# A minibinder for a PTS subunit IIB, mutation by mutation

The target is subunit IIB of a mannose/fructose/sorbose PTS transporter from Thermodesulfobacteriota, possibly a single domain of the full protein. The site is an exposed helix with several hydrophobic side chains, together with a neighbouring helix and nearby loops.

Target sequence: MSVVLARVDNRLVHGQVLETWVPHVRADLIVVVGEAESRDPFRRSLFEALSTPRLRVEVVRPEEAGRAVTRDPARRILVLFPDVEAAWEAFRAGLRFDRLNLGNVHPREGGRPVSRTVYLTDEDLEELRGLVAAGVELDVRAVPSDPAPPPETVLGAGGRPG

Starting binder, a helical minibinder of 94 residues: DDERLSREEREWLEIYRAAIRDAYRRRARRRRRRRRRDDRRDRRRRRRRARDEGAPGGISLDDVIDAIREKARRRGISDEDAEEMIRQFRRYFR

Modelled complex:
């Protein structure tokens, strides 16, 4: 529908997103989906200040994301999540997307590297399996020009791709 | 909610907002200048990419940082404090 990219990126709106992904998918709206980000008025105001006449930026809670992306069906929307949990929560609350890009997920205890920029815990993998069971495709490109590994390498047998 | 921000946070936010807008203006100007210079070398490839991308291009965070430093100086903010503002900005957009 309106979501042209759904991306997990712990840095959210940063230079790589603005310089490569936004032009690549021709997004005209960024929806940042995060409970903590929505409750931080300084961060919210700063992300929203990135808005221009050609690109709006909004910050919403996970349960609001579905309404935010359907409110304006002509928009080309880039959805950003700070982590896999936010993506899963938004999906359970009604947000729909066909593909989830895992662009930047920082190392945490128990996390395993899946790409140069993506580390996934067992909890992350369980949530991602839920998304895949619902028909969502995964990729781990950090930038649009990166090669996309086959989806099975992200989850692997027991969650141990490459 | 602006009402939940301290006076210092509001002042920093005002500077960041102005710097972001200046960075968009600077990037648009540089893209026009680069297109004119690069027209002699690689015009076809660049026009195709610009047309395919839709928007005039992304923001350069280095340009925002330069603008923060300039605007802080104009407001009488010390170089030391301006660099702290830049460090905090980087934390949000790194």
């Amino acid at each position: 529908m309106s979501v042209v990219l759904a991306r997990v990126d712990n840095r959210l709106v940063h230079g790589q997103v603005l310089e490569t992904w936004v032009p690549h998918v021709r997004a005209d709206l960024i929806v940042v989906v995060g409970e903590a980000e929505s409750r931080d008025p300084f961060r919210r105001s700063l992300f929203e200040a990135l808005s221009t006449p050609r690109l709006r930026v909004e910050v919403v809670r996970p349960e609001e994301a579905g309404r935010a992306v359907t409110r304006d069906p002509a928009r080309r929307i880039l959805v950003l999540f700070p982590d896999v949990e936010a993506a899963w929560e938004a999906f359970r609350a009604g947000l729909r997307f066909d593909r989830l890009n895992l662009g930047n997920v920082h190392p945490r205890e128990g996390g395993r590297p899946v790409s140069r920029t993506v580390y996934l815990t067992d909890e992350d993998l369980e949530e991602l399996r839920g998304l895949v069971a619902a028909g969502v495709e995964l990729d781990v490109r950090a930038v649009p020009s990166d090669p996309a590994p086959p989806p099975e390498t992200v989850l692997g047998a027991g969650g141990r791709p490459g | 909610d602006d009402e939940r921000l301290s006076r210092e946070e509001r002042e920093w936010l005002e500077i960041y907002r102005a710097a972001i807008r200046d960075a968009y203006r600077r990037r648009a100007r540089r893209r026009r200048r680069r297109r004119r210079r690069d027209d002699r070398r690689d015009r076809r490839r660049r026009r195709r990419r610009a047309r395919d991308e839709g928007a005039p291009g992304g923001i350069s965070l280095d340009d925002v940082i330069d603008a923060i430093r300039e605007k802080a100086r104009r407001r009488g903010i010390s170089d030391e404090d301006a660099e702290e503002m830049i460090r905090q900005f980087r934390r949000y957009f790194r």

All structures and effects on binding here are computed, not measured. Each design is made from the best one so far, the reference, and compared with it.

At the start, the binder's first helix lies along the target's Pro41–Leu50 helix. Its fourth helix meets the same stretch through Tyr92 and Phe93, while its third reaches the target's His14, Gly15 and Leu18.

## Along the target's Pro41–Leu50 helix

Relative to the reference, mutating arginine 7 to proline gives an equivalent predicted binder. Neither residue makes steady contact with the target, and proline is often tolerated at the start of a helix. The binder's Leu61 loses the target's Gly15 at no apparent cost, and the reference stays.

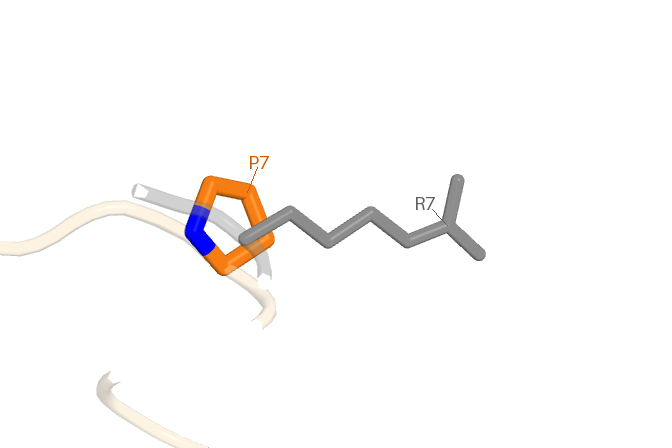
Arginine 7 to proline, with the old binder laid onto the new pose and no target residue near enough to draw; close-ups show old side chains in gray, new ones in orange and target residues in blue. Throughout, dashed lines are the polar contacts of just the one model drawn; only those that persist from model to model count as bonds in the text.

Changing leucine 5 to phenylalanine is predicted to leave binding much as it is. Both side chains rest on the target's Pro41 and Phe42, so the ring finds no new partner. Elsewhere, binder Ile20 gains target Ala49, while Leu13 loses target Leu46 and Ile59 loses target Leu18. Leucine stays.

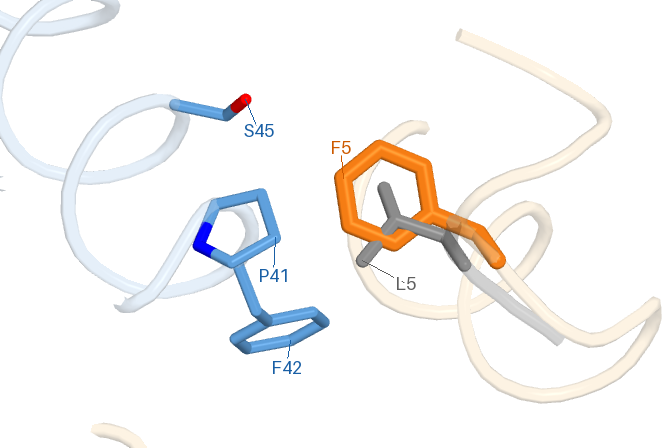
Leucine 5 to phenylalanine, beside the target's Pro41, Phe42 and Ser45.

A design combining leucine 5 to phenylalanine, arginine 17 to glutamine, isoleucine 59 to phenylalanine and tyrosine 92 to methionine should bind less tightly than the reference. The original residues cover the target's Pro41, Phe42, Arg43, Leu46, Ala49 and Leu18, but the new complex is too uncertain to show what becomes of those contacts. Phe5 is tolerated alone, which points to the other mutations or the combination. None is kept.

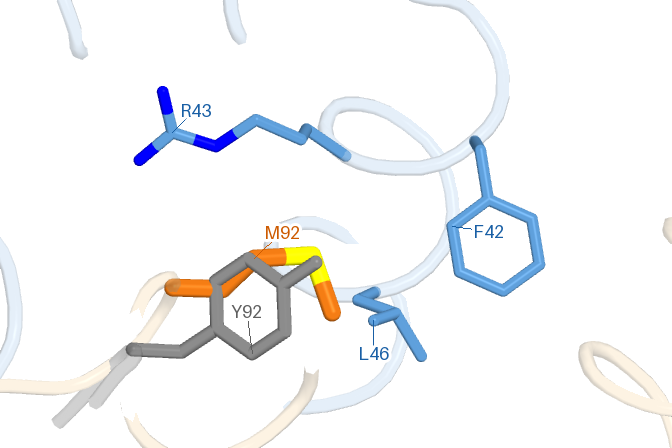
Tyrosine 92 to methionine, with the target's Phe42, Arg43 and Leu46.

Mutating phenylalanine 93 to methionine makes a binder computed to match the reference. The ring touches the target's Val13, Leu46, Phe47 and Leu50, whereas methionine retains only Phe47 and Leu50. A flexible hydrophobic chain apparently fills enough of this patch, though with nothing gained, Phe93 remains.

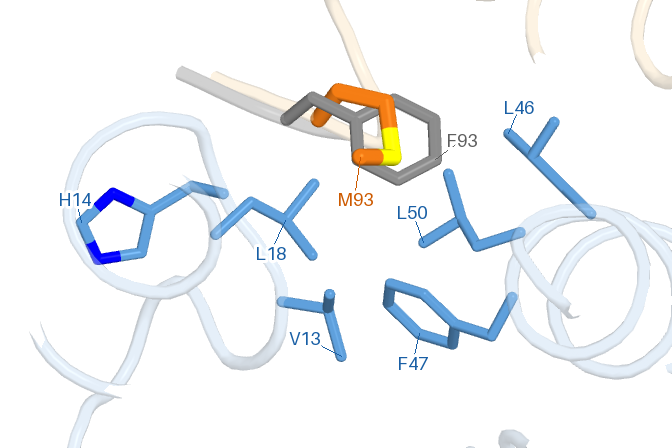
Phenylalanine 93 to methionine, among the target's Val13, His14, Leu18, Leu46, Phe47 and Leu50.

Against the reference, leucine 13 to methionine is predicted to improve binding. Leucine sits on the target's Ser45 and Leu46; methionine keeps both and also reaches Phe42, probably because its longer, unbranched chain can follow the helix surface. Binder Ile20 also picks up target Ala49, and Phe89 picks up target Leu46. This design becomes the reference.

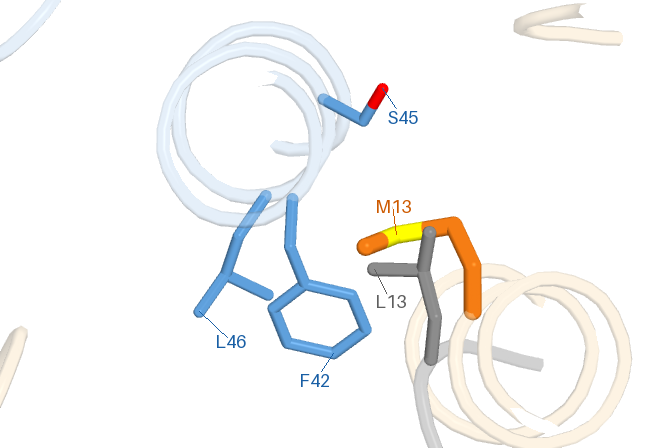
Leucine 13 to methionine, against the target's Phe42, Ser45 and Leu46.

With aspartate 2 to asparagine, glutamate 9 to aspartate, methionine 13 to tyrosine and arginine 94 to histidine, the binder should hold the target far less tightly. In the reference, Asp2 hydrogen-bonds to target Ser45, Glu9 leans on Phe42, Met13 spans Phe42 to Leu46, and the Arg94 backbone bonds to target Arg11. No reliable pose emerges for the mutant. A rigid tyrosine may fit poorly where methionine lies, but its effect cannot be separated from the others, and all are dropped.

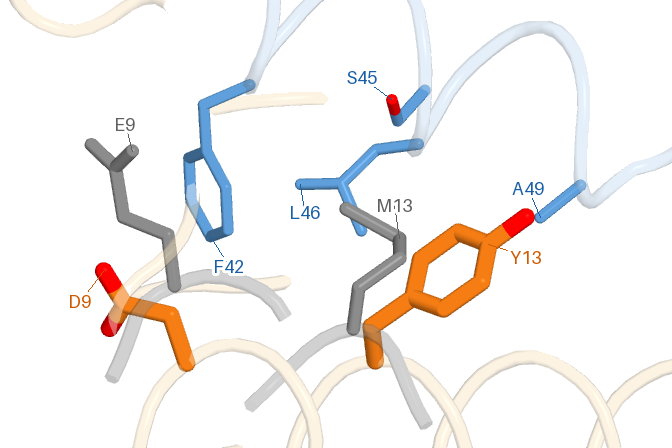
Methionine 13 to tyrosine and glutamate 9 to aspartate, with the target's Phe42, Ser45, Leu46 and Ala49.

## The N-terminal loop and the first and fourth helices

Together, aspartate 1 to serine, arginine 4 to glycine, proline 56 to alanine and tyrosine 92 to glutamine make a better predicted binder than the reference. Asp1 has no steady partner, whereas Ser1 hydrogen-bonds through its backbone to the target's Ser45 and Glu48. Gly4 gives up most of the contact with target Pro41 but removes a positive charge near target Arg44. Position 56 only grazes the target either way. Gln92 keeps tyrosine's packing on target Arg43 and Leu46 and adds a hydrogen bond to Arg43. The new bonds and the relieved repulsion could each help, and all four mutations enter the reference.

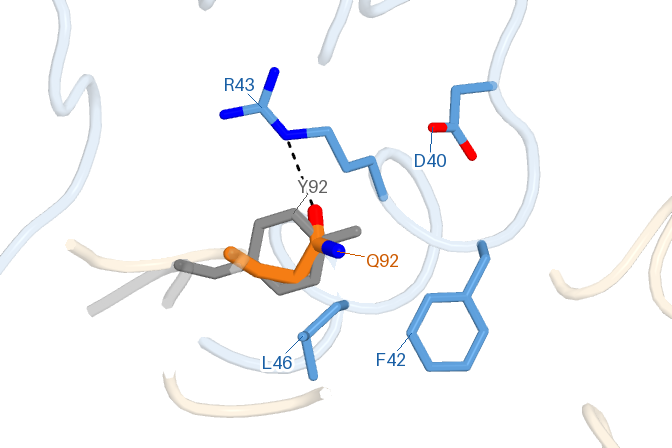
Tyrosine 92 to glutamine, near the target's Asp40, Phe42, Arg43 and Leu46.

Swapping arginine 27 to lysine is predicted to leave binding unchanged. The positive charge is conserved, and neither side chain engages the target steadily in this setting. Arg27 stays.

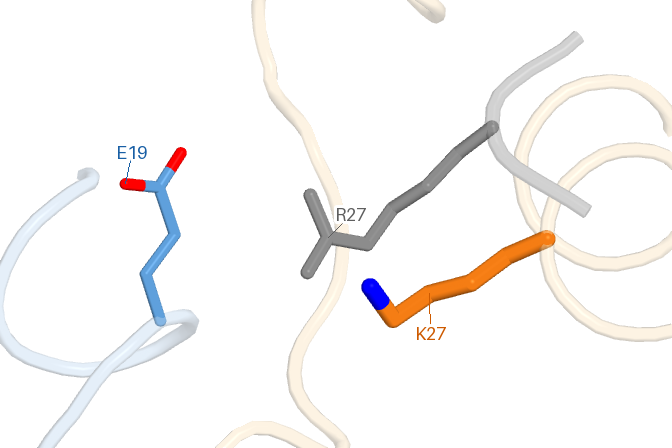
Arginine 27 to lysine, with the target's Glu19.

The isoleucine 20 to leucine design should bind less tightly than the reference. Both isomers contact the target's Ala49 and Leu50, but the surroundings shift. Binder Tyr16 leaves target Phe42 for Ala49 and a hydrogen bond to the Leu46 backbone, Met85 moves onto Phe42, and Phe89 loses Leu46. Moving the branch point seems to reseat the helices less favorably, despite the new bond. Ile20 is retained.

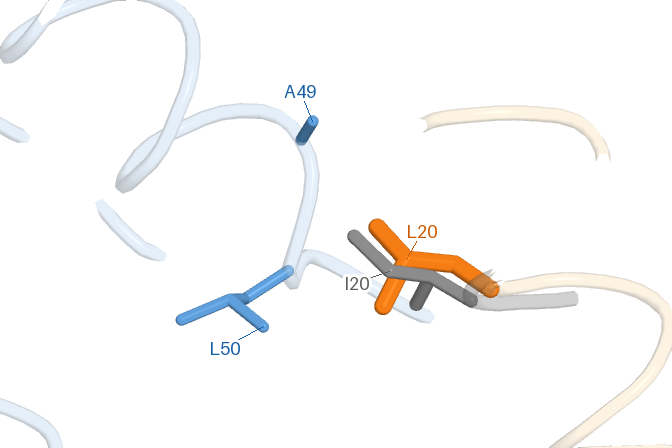
Isoleucine 20 to leucine, against the target's Ala49 and Leu50.

Relative to the reference, glutamine 92 to tryptophan makes a poorer predicted binder. The indole still lies on the target's Arg43 and Leu46, but the hydrogen bond to Arg43 disappears. Glutamine's amide can accept a bond from arginine, while tryptophan brings bulk without a comparable acceptor, which may explain the loss. Gln92 stays.

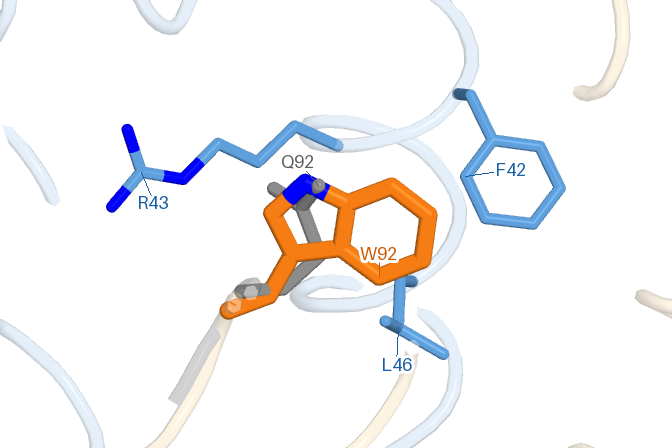
Glutamine 92 to tryptophan, beside the target's Phe42, Arg43 and Leu46.

Combining glutamate 9 to phenylalanine, tyrosine 16 to phenylalanine, isoleucine 59 to histidine and phenylalanine 93 to isoleucine is predicted to weaken binding greatly. Glu9, Tyr16 and Phe93 between them cover the target's Phe42, Leu46, Phe47 and Leu50, while Ile59 only brushes the site. Much of the hydrophobic interface is thus reshaped at once. The mutant cannot be placed with confidence, no single cause can be identified, and the reference stands.

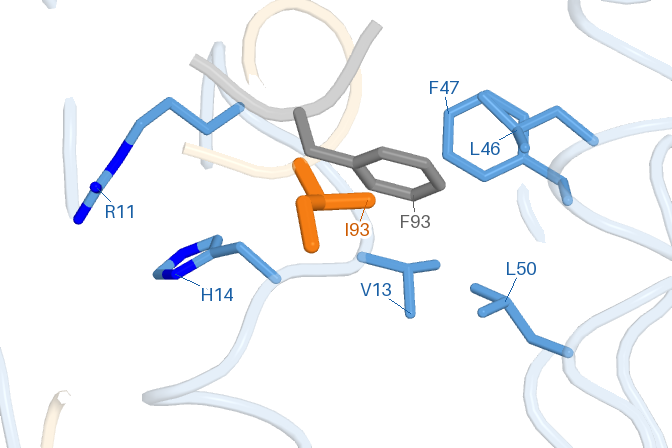
Phenylalanine 93 to isoleucine, with the target's Arg11, Val13, His14, Leu46, Phe47 and Leu50.

## Around the rim of the site

The arginine 17 to aspartate design should bind far less tightly than the reference. Arg17 makes only glancing contact with target Ala49, and the mutant has no dependable pose, so contacts do not explain the size of the drop. Aspartate reverses the charge and is a poor helix former, so it may disturb the helix carrying Met13, Tyr16 and Ile20. The earlier design with glutamine here also fares worse, though alongside other mutations. Arg17 stays.

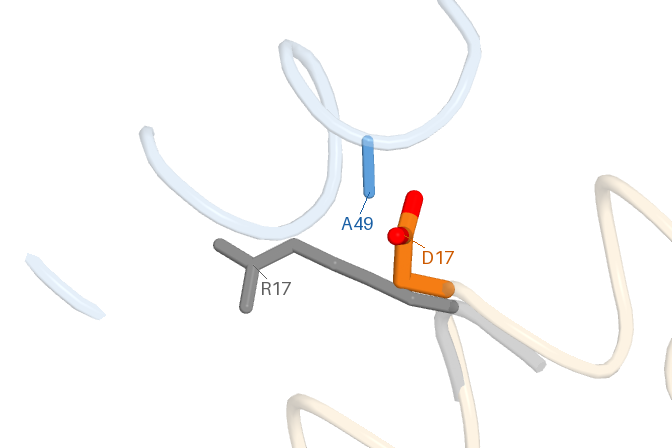
Arginine 17 to aspartate, with the mutant laid onto the earlier design's pose beside the target's Ala49.

Mutating glutamate 3 to arginine gives a binder expected to equal the reference. Glu3 skims target Pro41, whereas Arg3 hydrogen-bonds to target Arg44 through its backbone, an interaction that does not directly use the new charge. Binder Phe89 meanwhile loses target Leu46. The mutation is not kept.

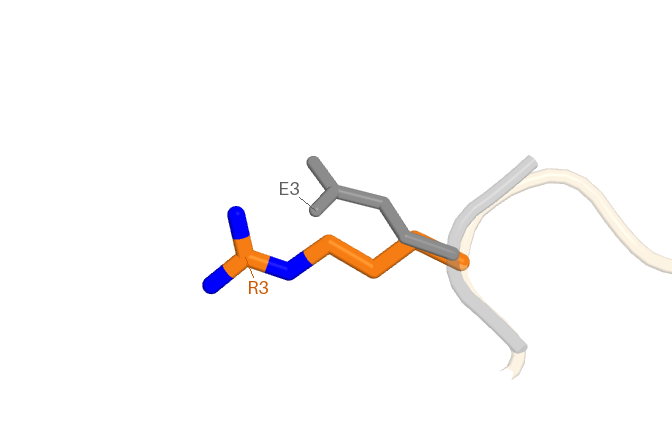
Glutamate 3 to arginine, with no target residue close enough to be drawn.

Against the reference, serine 1 to lysine, glycine 4 to aspartate, serine 60 to tyrosine and phenylalanine 93 to leucine together leave predicted binding about the same. Lys1 loses the backbone bonds to target Ser45 and Glu48, Leu93 keeps Leu46 and Phe47 but gives up Leu50, and binder Gln92 loses its bond to Arg43. In exchange, Asp4 settles on target Pro41 and Tyr60 on Glu19, while binder Tyr24, Ile59 and Gln92 gain Pro53, Thr52 and Phe42, respectively. Gains and losses may cancel, and the reference is unchanged.

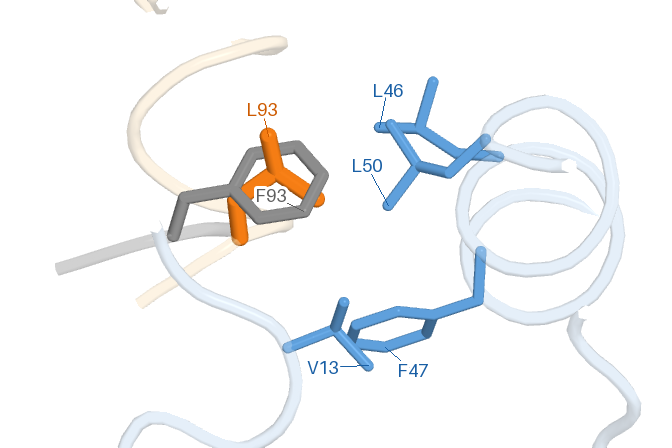
Phenylalanine 93 to leucine, among the target's Val13, Leu46, Phe47 and Leu50.

A design carrying aspartate 2 to glutamate, methionine 13 to histidine, glycine 54 to alanine and alanine 55 to methionine should bind much less tightly than the reference. Binder positions 54 and 55 have little or no target contact, whereas Asp2 bonds to target Ser45 and Met13 covers Phe42, Ser45 and Leu46. There is no trustworthy new pose. Polar histidine could be a poor match for that surface, but as with Tyr13, position 2 changes too, so the cause stays open. Nothing is carried forward.

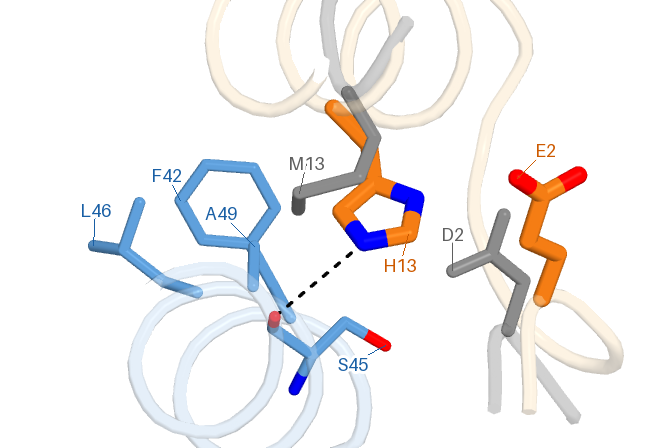
Methionine 13 to histidine and aspartate 2 to glutamate, with the target's Phe42, Ser45, Leu46 and Ala49.

Relative to the reference, glutamate 9 to alanine makes an equivalent predicted binder. Alanine still touches target Phe42, suggesting that this contact does not need the carboxylate. Binder Gln92 gains Phe42 and now bonds to target Arg43 through its backbone instead of its side chain. Glu9 stays.

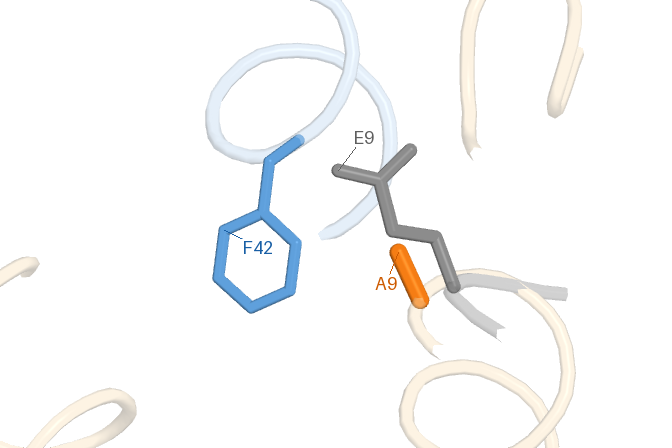
Glutamate 9 to alanine, next to the target's Phe42.

Changing serine 60 to phenylalanine is predicted to strengthen binding over the reference. Serine hardly reaches target Glu19, whereas the phenyl ring rests on hydrophobic Leu18. Binder Arg27 now lies against Glu19 and forms a salt bridge with it, and Gln92 adds a backbone bond to target Arg43. The benefit probably includes these indirect gains. Tyr60, in its mixed design, meets Glu19 instead, so not every ring need behave alike. Phe60 joins the reference.

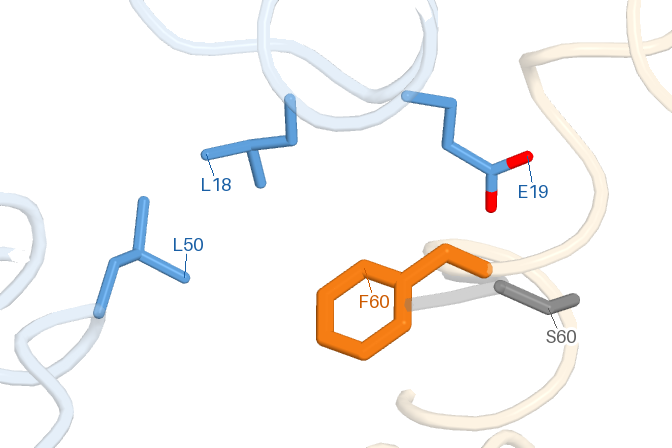
Serine 60 to phenylalanine, with the target's Leu18, Glu19 and Leu50.

## What this target wants

The best design overall carries Ser1, Gly4, Met13, Ala56, Phe60 and Gln92. It has a confidently modelled interface and is predicted to bind far better than the starting design.

Final binder: SDEGLSREEREWMEIYRAAIRDAYRRRARRRRRRRRRDDRRDRRRRRRRARDEGAAGGIFLDDVIDAIREKARRRGISDEDAEEMIRQFRRQFR

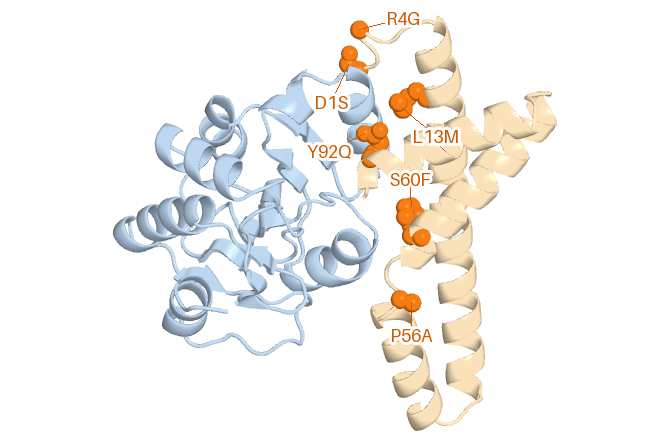
The whole final complex, with the target in pale blue, the binder in pale orange and side chains that differ from the start as orange spheres.

The predictions favor well-fitted hydrophobic cover over the target's Phe42, Leu46, Phe47 and Leu50. The binder supplies it with Leu5, Met13, Tyr16, Ile20, Phe89 and Phe93. Shape matters, with methionine preferred to leucine at 13 and isoleucine to leucine at 20, while position 5 also accepts phenylalanine and 93 methionine. Phenylalanine at 60 extends the cover to target Leu18.

Around this core, the modelled interface uses polar partners: Gln92 for target Arg43, Arg27 for Glu19, Ser1 and Asp2 near Ser45 and Glu48, Tyr24 for the Leu50 backbone, and the Arg94 backbone for Asn10. Binder positions 3, 7 and 9 tolerate the single mutations tried there.

The predictions argue against tryptophan at 92 and especially aspartate at 17, even though Arg17 scarcely touches the target. More tentatively, since the evidence comes from combined mutations, they favor avoiding polar rings at 13 and a positive charge at 4, next to the target's Arg44.